User: The target is a DUF4258 domain-containing protein from Pseudomonadota.

Target sequence: MSERGVSFEDVVFALQSGGLLDDLVHPNKERYPNQRIFVVRIDDYAWLVPYVEDDKAFFLKTIIPSRKATKEYLRG

Starting nanobody: QVQLVESGGGSVQAGGSLRLSCAASGSISSNYVMAWFRQAPGKGREGVAVIGSMTMYQDAVKGRFTISQDNAKNTLYLQMNSLKPEDTAMYYCAARSGGLRGPPKGGIEVYEYWGQGTQVTVSS

Computed backbone of the complex, before any changes:
């Protein structure tokens, strides 16, 4: 999985157990017009999870650690 | 108490389809989260698709795999289309309580019930 041991199932559990910190429109709409980003708390760190929603389901693209989001959502 | 039994695995050529079933014995309430995991040779077990309050897939199976559930028959399904050799793995059905709360840490470890697995082999 990712370089910090965070996996798809870790993100799924976090999203369903109170770990969702935010749900953002992707800032680069020209490159990623249909993507949004979950901001997710896992092990006292914030992770960015770009995803696509298709009417009935969520497709999680990747799992990105974020120092900026950690400071903004968890330390501020 | 819940027991899970997978079926539907087998050998198939690339591009083919398989439908996995997971029969649950006992009472599966609407509060349970059901999922399919897979484990390829030499790799760790990974989640593929989850059905519960939200349905989620890893991106690698988008457009090819569909998770569904028939509550009347107490059965979970995974429809797998356009199969690729990299989908070769032992596939497991798993269940956990949907009401779990606490630190956002758990992943695979919070799944309380597991099936024995069904092998899927995709040859080129």
């Amino acid at each position: 999985m990712s370089e910090r041991g965070v996996s798809f199932e870790d993100v799924v559990f976090a999203l369903q157990s109170g770990g969702l910190l935010d749900d953002l429109v992707h800032p680069n709409k020209e490159r990623y017009p249909n993507q949004r980003i979950f901001v997710v708390r896992i092990d006292d760190y914030a992770w960015l999870v770009p995803y696509v929603e298709d009417d009935k389901a969520f497709f999680l693209k990747t799992i990105i650690p974020s120092r900026k989001a950690t400071k903004e959502y968890l330390r501020g | 108490q819940v027991q899970l039994v997978e079926s539907g695995g087998g050998s198939v050529q690339a591009g083919g389809s398989l439908r996995l079933s997971c029969a649950a014995s006992g009472s599966i309430s609407s509060n349970y989260v059901m999922a399919w995991f897979r484990q390829a040779p030499g790799k760790g077990r990974e989640g593929v698709a989850v059905i519960g309050s939200m349905t989620m897939y890893q991106d690698a199976v988008k457009g090819r795999f569909t998770i569904s559930q028939d509550n009347a028959k107490n059965t979970l399904y995974l429809q797998m289309n356009s199969l690729k050799p990299e989908d070769t793995a032992m596939y497991y059905c798993a269940a956990r309580s949907g009401g779990l709360r606490g630190p956002p840490k758990g992943g695979i470890e919070v799944y309380e019930y597991w099936g024995q697995g069904t092998q899927v082999t995709v040859s080129s």

Reply: All structures and affinities here are predictions, with no measurements behind them.

User: Numbering each chain sequentially, what does arginine do in place of the nanobody's Gly98, a CDR3 residue with no steady target contact?

Reply: Predicted affinity is about the same. Arginine finds no steady partner either, although nanobody Lys105 now touches target Asp43. The starting design remains the current lead.

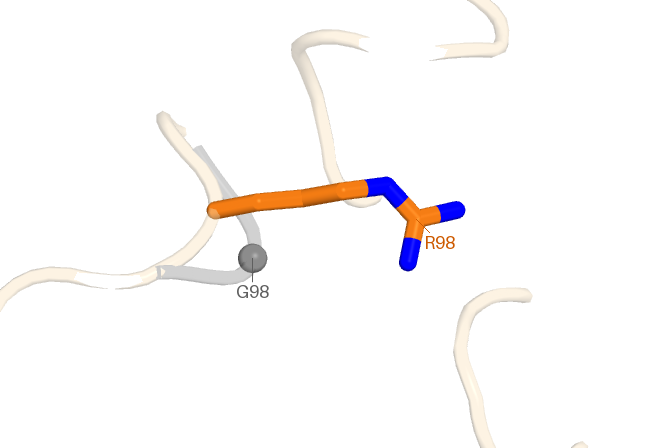
Arginine in place of Gly98, with no target residue near enough to draw; close-ups show old side chains gray, new ones orange and target residues blue. Here and below, any dashes link polar atoms that lie close in one sampled model; the text follows the consensus of the predictions, so the two can differ.

User: In CDR2, Thr55 touches target Ala57 and forms a backbone hydrogen bond with target Phe58. What about isoleucine there?

Reply: Predicted affinity hardly moves, so threonine stays. Isoleucine keeps both contacts, suggesting that the hydroxyl is dispensable.

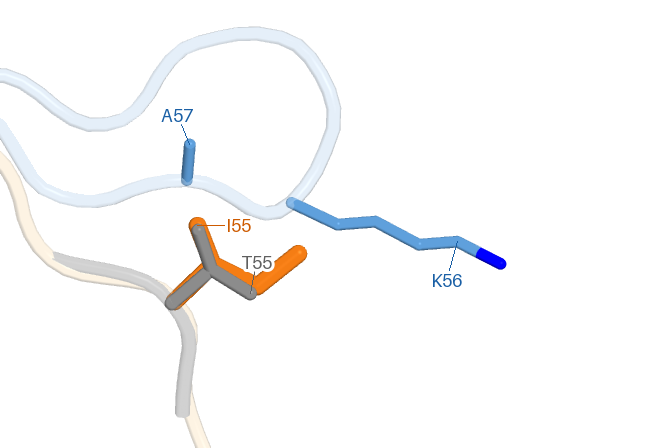
Isoleucine in place of Thr55, beside target Lys56 and Ala57.

User: And methionine in place of CDR3's Pro103, which grazes target Phe13?

Reply: The mutant is level with the current lead in predicted affinity and is not kept. Methionine rests against Phe13, but nanobody Pro104 loses target Ala14, perhaps offsetting the gain.

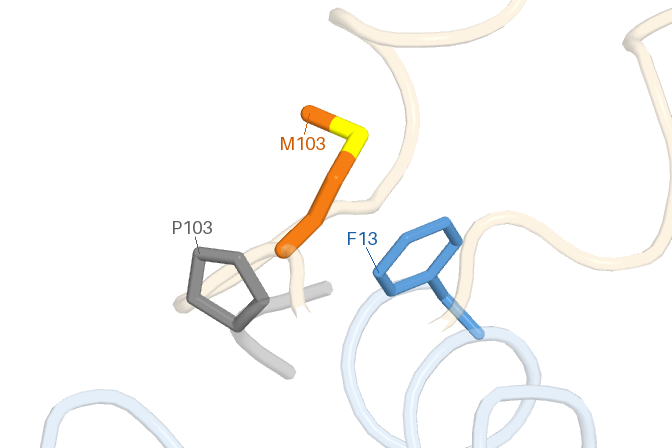
Methionine in place of Pro103, beside target Phe13.

User: What about aspartate in place of Gly102, isoleucine in place of Pro104 and leucine in place of Gly107? On the target, Gly102 grazes Ser17, Pro104 contacts Ala14 and Ile42, and Gly107 skims Glu9, Asp10 and Phe13.

Reply: Predicted affinity is lower, and the complex cannot be modelled reliably. Replacing two glycines and a proline may reshape CDR3, but no single substitution can be blamed.

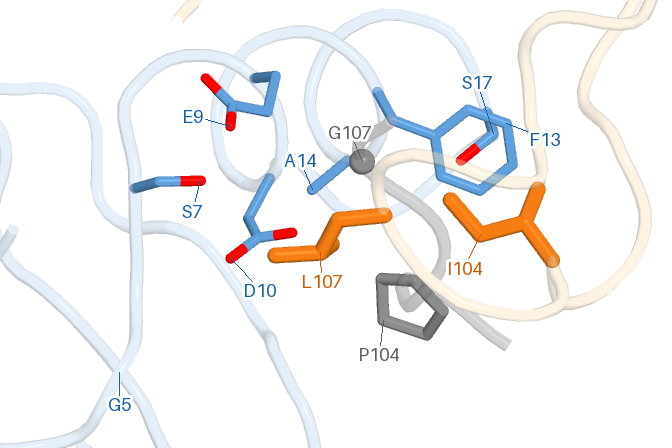
Isoleucine at 104 and leucine at 107, overlaid on the current lead's pose near target Asp10, Phe13 and Ala14.

User: How does glutamine fare in place of Thr55, next to target Ala57 and Phe58?

Reply: It gives lower predicted affinity and an uncertain binding position. Threonine and isoleucine both branch close to the backbone, which may favor the extended shape needed to pair with the target's strand.

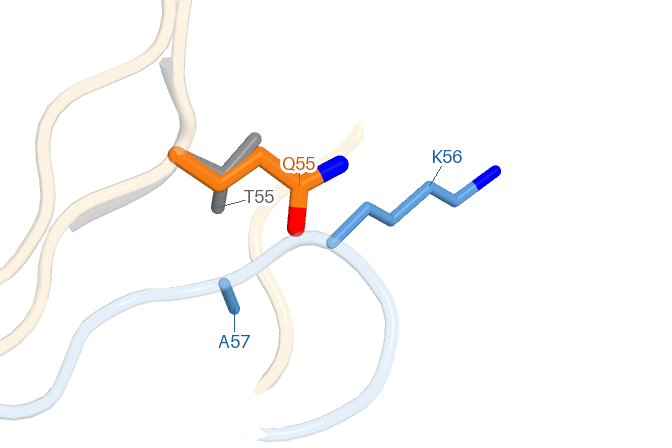
Glutamine in place of Thr55, beside target Lys56 and Ala57.

User: Suppose proline goes in place of CDR2's Val50, arginine in place of Gly102 and aspartate in place of Pro103. Val50 contacts target Phe8 and Val12, while the others brush target Ser17 and Phe13, respectively.

Reply: Predicted affinity is lower, with no dependable placement on the target. Proline could distort the backbone at that hydrophobic contact, though the CDR3 substitutions may also contribute.

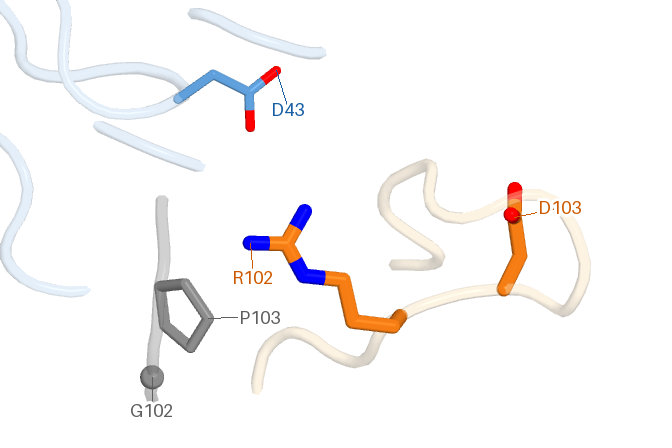
Arginine at 102 and aspartate at 103, overlaid on the current lead's pose near target Asp43.

User: What about leucine in place of CDR3's Ile108, which just reaches target Glu9?

Reply: This mutant has lower predicted affinity and no trustworthy docked structure. So faint a contact does not explain the result.

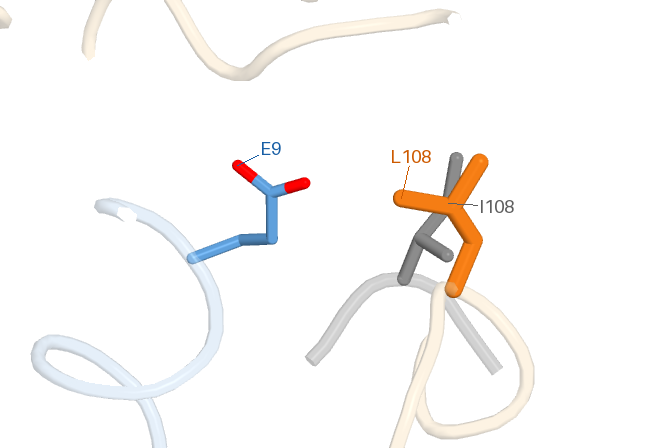
Leucine in place of Ile108, overlaid on the current lead's pose near target Glu9.

User: CDR2's Gln58 lies against target Phe8. What happens with tyrosine in its place?

Reply: Predicted affinity is lower, and the nanobody's position becomes uncertain. An aromatic ring may be too bulky here.

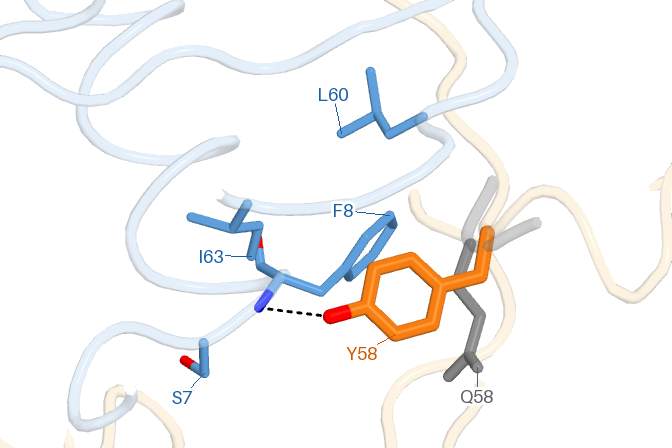
Tyrosine in place of Gln58, near target Phe8, Leu60 and Ile63.

User: And threonine in place of CDR2's Ser53, in faint contact with target Gln16?

Reply: With threonine, predicted affinity is lower and no reliable arrangement emerges. The extra methyl might crowd the loop, but the contacts offer no explanation.

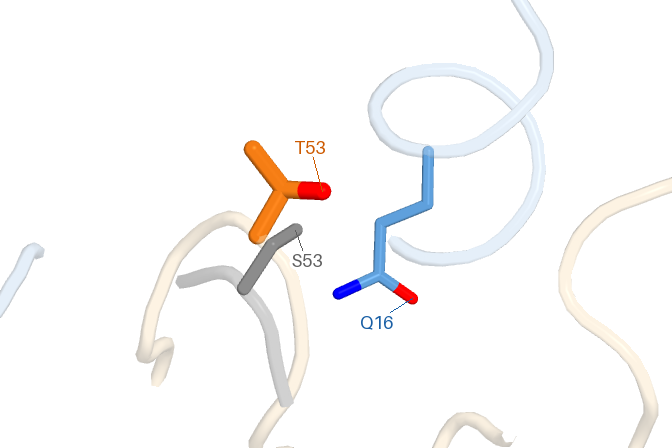
Threonine in place of Ser53, beside target Gln16.

User: CDR2's Tyr57 touches target Ala57 and Phe59 and makes backbone hydrogen bonds with target Phe58 and Leu60. What does methionine do in its place?

Reply: Predicted affinity is higher, making this the current lead. Methionine preserves all those contacts, while nanobody Val50 loses target Phe8 and nanobody Pro104 loses target Ala14. A flexible side chain may fit the strand better, though no added contact accounts for the gain.

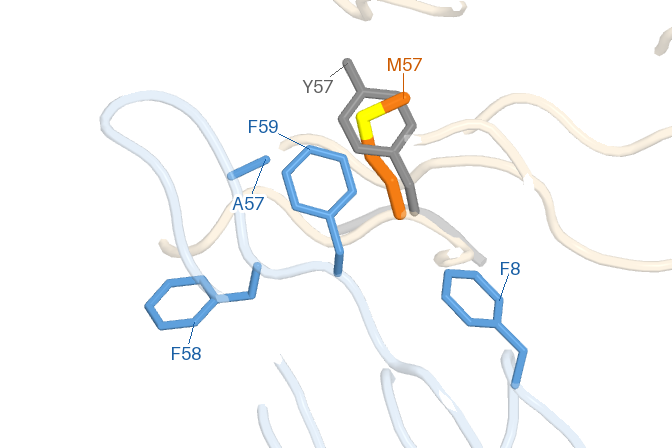
Methionine in place of Tyr57, near target Phe8, Ala57, Phe58 and Phe59.

User: What about tyrosine in place of CDR2's Asp59? The aspartate touches and salt-bridges target Lys61, and its backbone hydrogen-bonds to target Leu60.

Reply: Predicted affinity is much higher, and the mutant becomes the current lead. Tyrosine keeps the backbone bond and lies against target Val52, Phe59 and Lys61. Covering that largely nonpolar patch is probably worth more than the lost salt bridge.

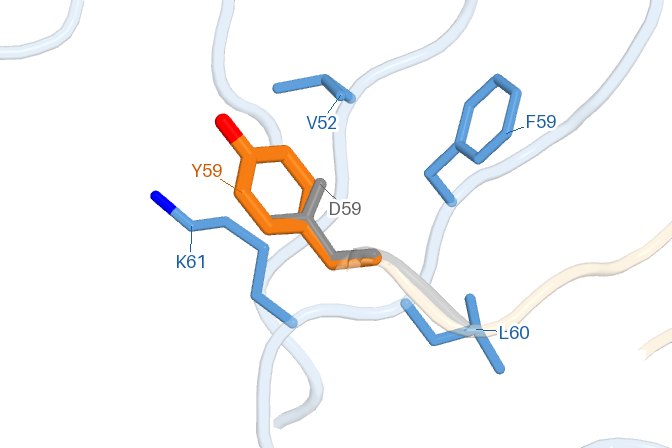
Tyrosine in place of Asp59, near target Val52, Phe59, Leu60 and Lys61.

User: Consider isoleucine in place of Gln58, arginine in place of Gly106 and alanine in place of Gly107. Gln58 contacts target Phe8, Gly106 grazes target Asp10 and Phe13, and Gly107's backbone now hydrogen-bonds to Asp10.

Reply: Together they give higher predicted affinity, and all three enter the current lead. Ile58 still contacts Phe8, and Arg106 forms salt bridges with target Glu3, Asp10 and Asp43. Ala107 keeps the hydrogen bond and nestles against target Glu9, Asp10 and Phe13. Nanobody Met54 loses a hydrogen bond to target Gln16. Matching the acidic cluster plausibly helps, but the substitutions' shares cannot be separated.

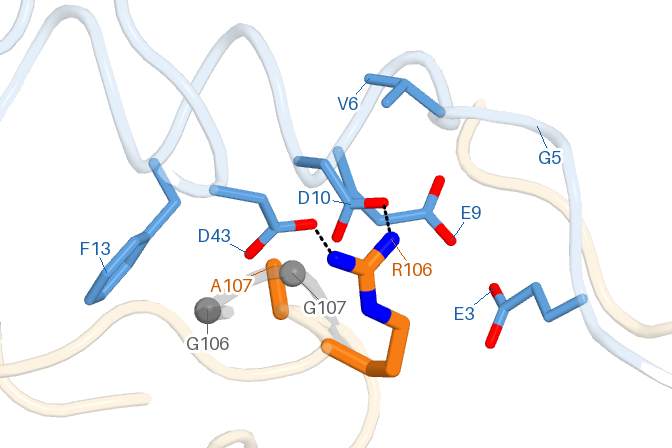
Arginine at 106 and alanine at 107, near target Glu3, Glu9, Asp10, Phe13 and Asp43.

User: What about proline in place of Tyr59, phenylalanine in place of Arg101 and arginine in place of Lys105? Tyr59 contacts target Val52, Leu60 and Lys61, Arg101 touches target Ser17, and Lys105 has no steady partner.

Reply: Predicted affinity is far lower, without a credible model of the complex. Proline lacks both the aromatic ring and a backbone hydrogen to donate, making it a likely cause, though it is not tested alone.

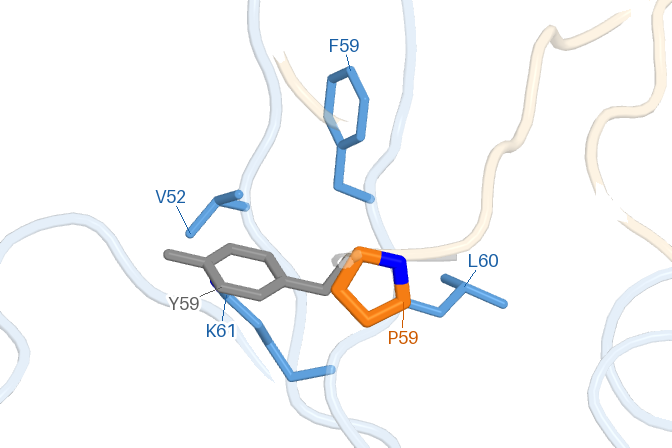
Proline in place of Tyr59, near target Val52, Phe59, Leu60 and Lys61.

User: And phenylalanine in place of Arg106, which salt-bridges target Glu3, Asp10 and Asp43?

Reply: This substitution alone leaves predicted affinity much lower and the binding position unresolved. A neutral ring cannot form those salt bridges and probably sits poorly among the carboxylates.

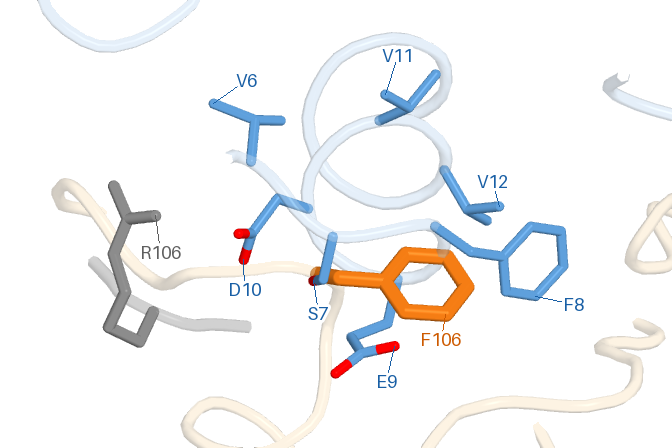
Phenylalanine in place of Arg106, overlaid on the current lead's pose near target Phe8, Glu9 and Asp10.

User: Suppose lysine goes in place of Thr55, aspartate in place of Tyr59 and glycine in place of Ala107. On the target, Thr55 contacts Ala57 and Phe58, Tyr59 contacts Val52, Leu60 and Lys61, and Ala107 contacts Glu9, Asp10 and Phe13.

Reply: The combination has far lower predicted affinity. Lys55 keeps threonine's contacts, Asp59 regains the Lys61 salt bridge but loses Val52, and Gly107 retains only its hydrogen bond to Asp10. Lost packing is a likely reason, consistent with tyrosine's earlier gain, though lysine may also contribute.

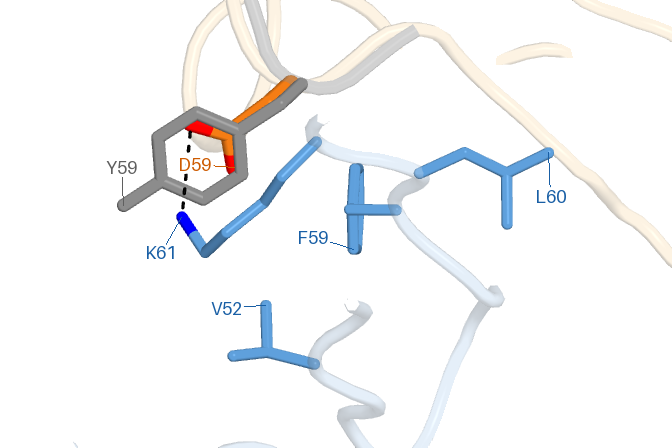
Aspartate in place of Tyr59, near target Val52, Phe59, Leu60 and Lys61.

User: How about proline in place of Ile58, which rests on target Phe8?

Reply: Predicted affinity is lower. Proline still touches Phe8, but nanobody Met56 loses target Phe58, and nanobody Arg106 loses its salt bridge to target Asp10. A constrained backbone may shift the whole interface.

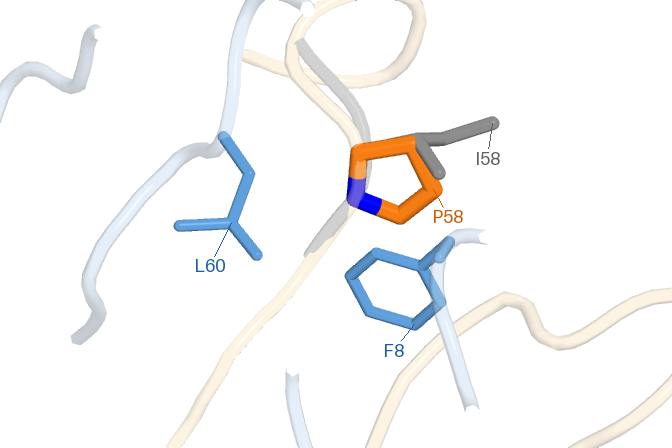
Proline in place of Ile58, near target Phe8 and Leu60.

User: And asparagine in place of CDR3's Arg101, which touches target Ser17?

Reply: Predicted affinity is essentially unchanged, so the current lead stands. Asparagine makes no steady contact, suggesting that the one with Ser17 matters little.

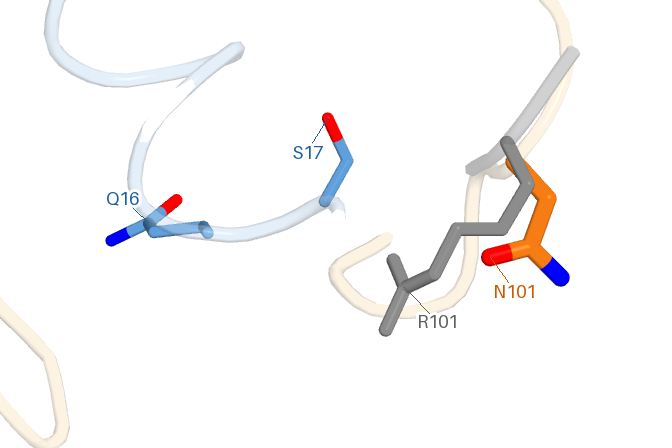
Asparagine in place of Arg101, near target Gln16 and Ser17.

User: Which design is best overall, and what does this target want?

Reply: The best carries Met57, Ile58, Tyr59, Arg106 and Ala107, with a confidently modelled interface and much higher predicted affinity than the start.

Its sequence is: QVQLVESGGGSVQAGGSLRLSCAASGSISSNYVMAWFRQAPGKGREGVAVIGSMTMMIYAVKGRFTISQDNAKNTLYLQMNSLKPEDTAMYYCAARSGGLRGPPKRAIEVYEYWGQGTQVTVSS

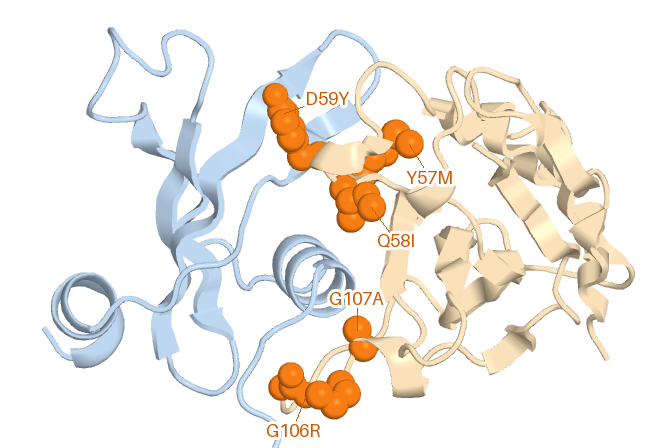
The final complex, with the target pale blue, the nanobody pale orange and the substituted side chains as orange spheres.

The predictions favor a CDR2 whose backbone at 55, 57 and 59 pairs with target Phe58 and Leu60. They prefer threonine or isoleucine at 55, methionine over tyrosine at 57, and tyrosine over aspartate at 59, beside target Val52 and Lys61. Nanobody Val50, Met56 and Ile58 supply hydrophobic cover around target Phe8.

In CDR3, they favor a positive side chain at 106 facing target Glu3, Asp10 and Asp43, alongside a small residue at 107. Nanobody Arg96, Leu100 and Val110 cover target Phe13, although their importance is untested, while 98, 101 and 103 each tolerate a substitution.

They disfavor proline in the pairing strand, aromatic rings at 58 or 106, glutamine at 55, and even the conservative threonine at 53 or leucine at 108.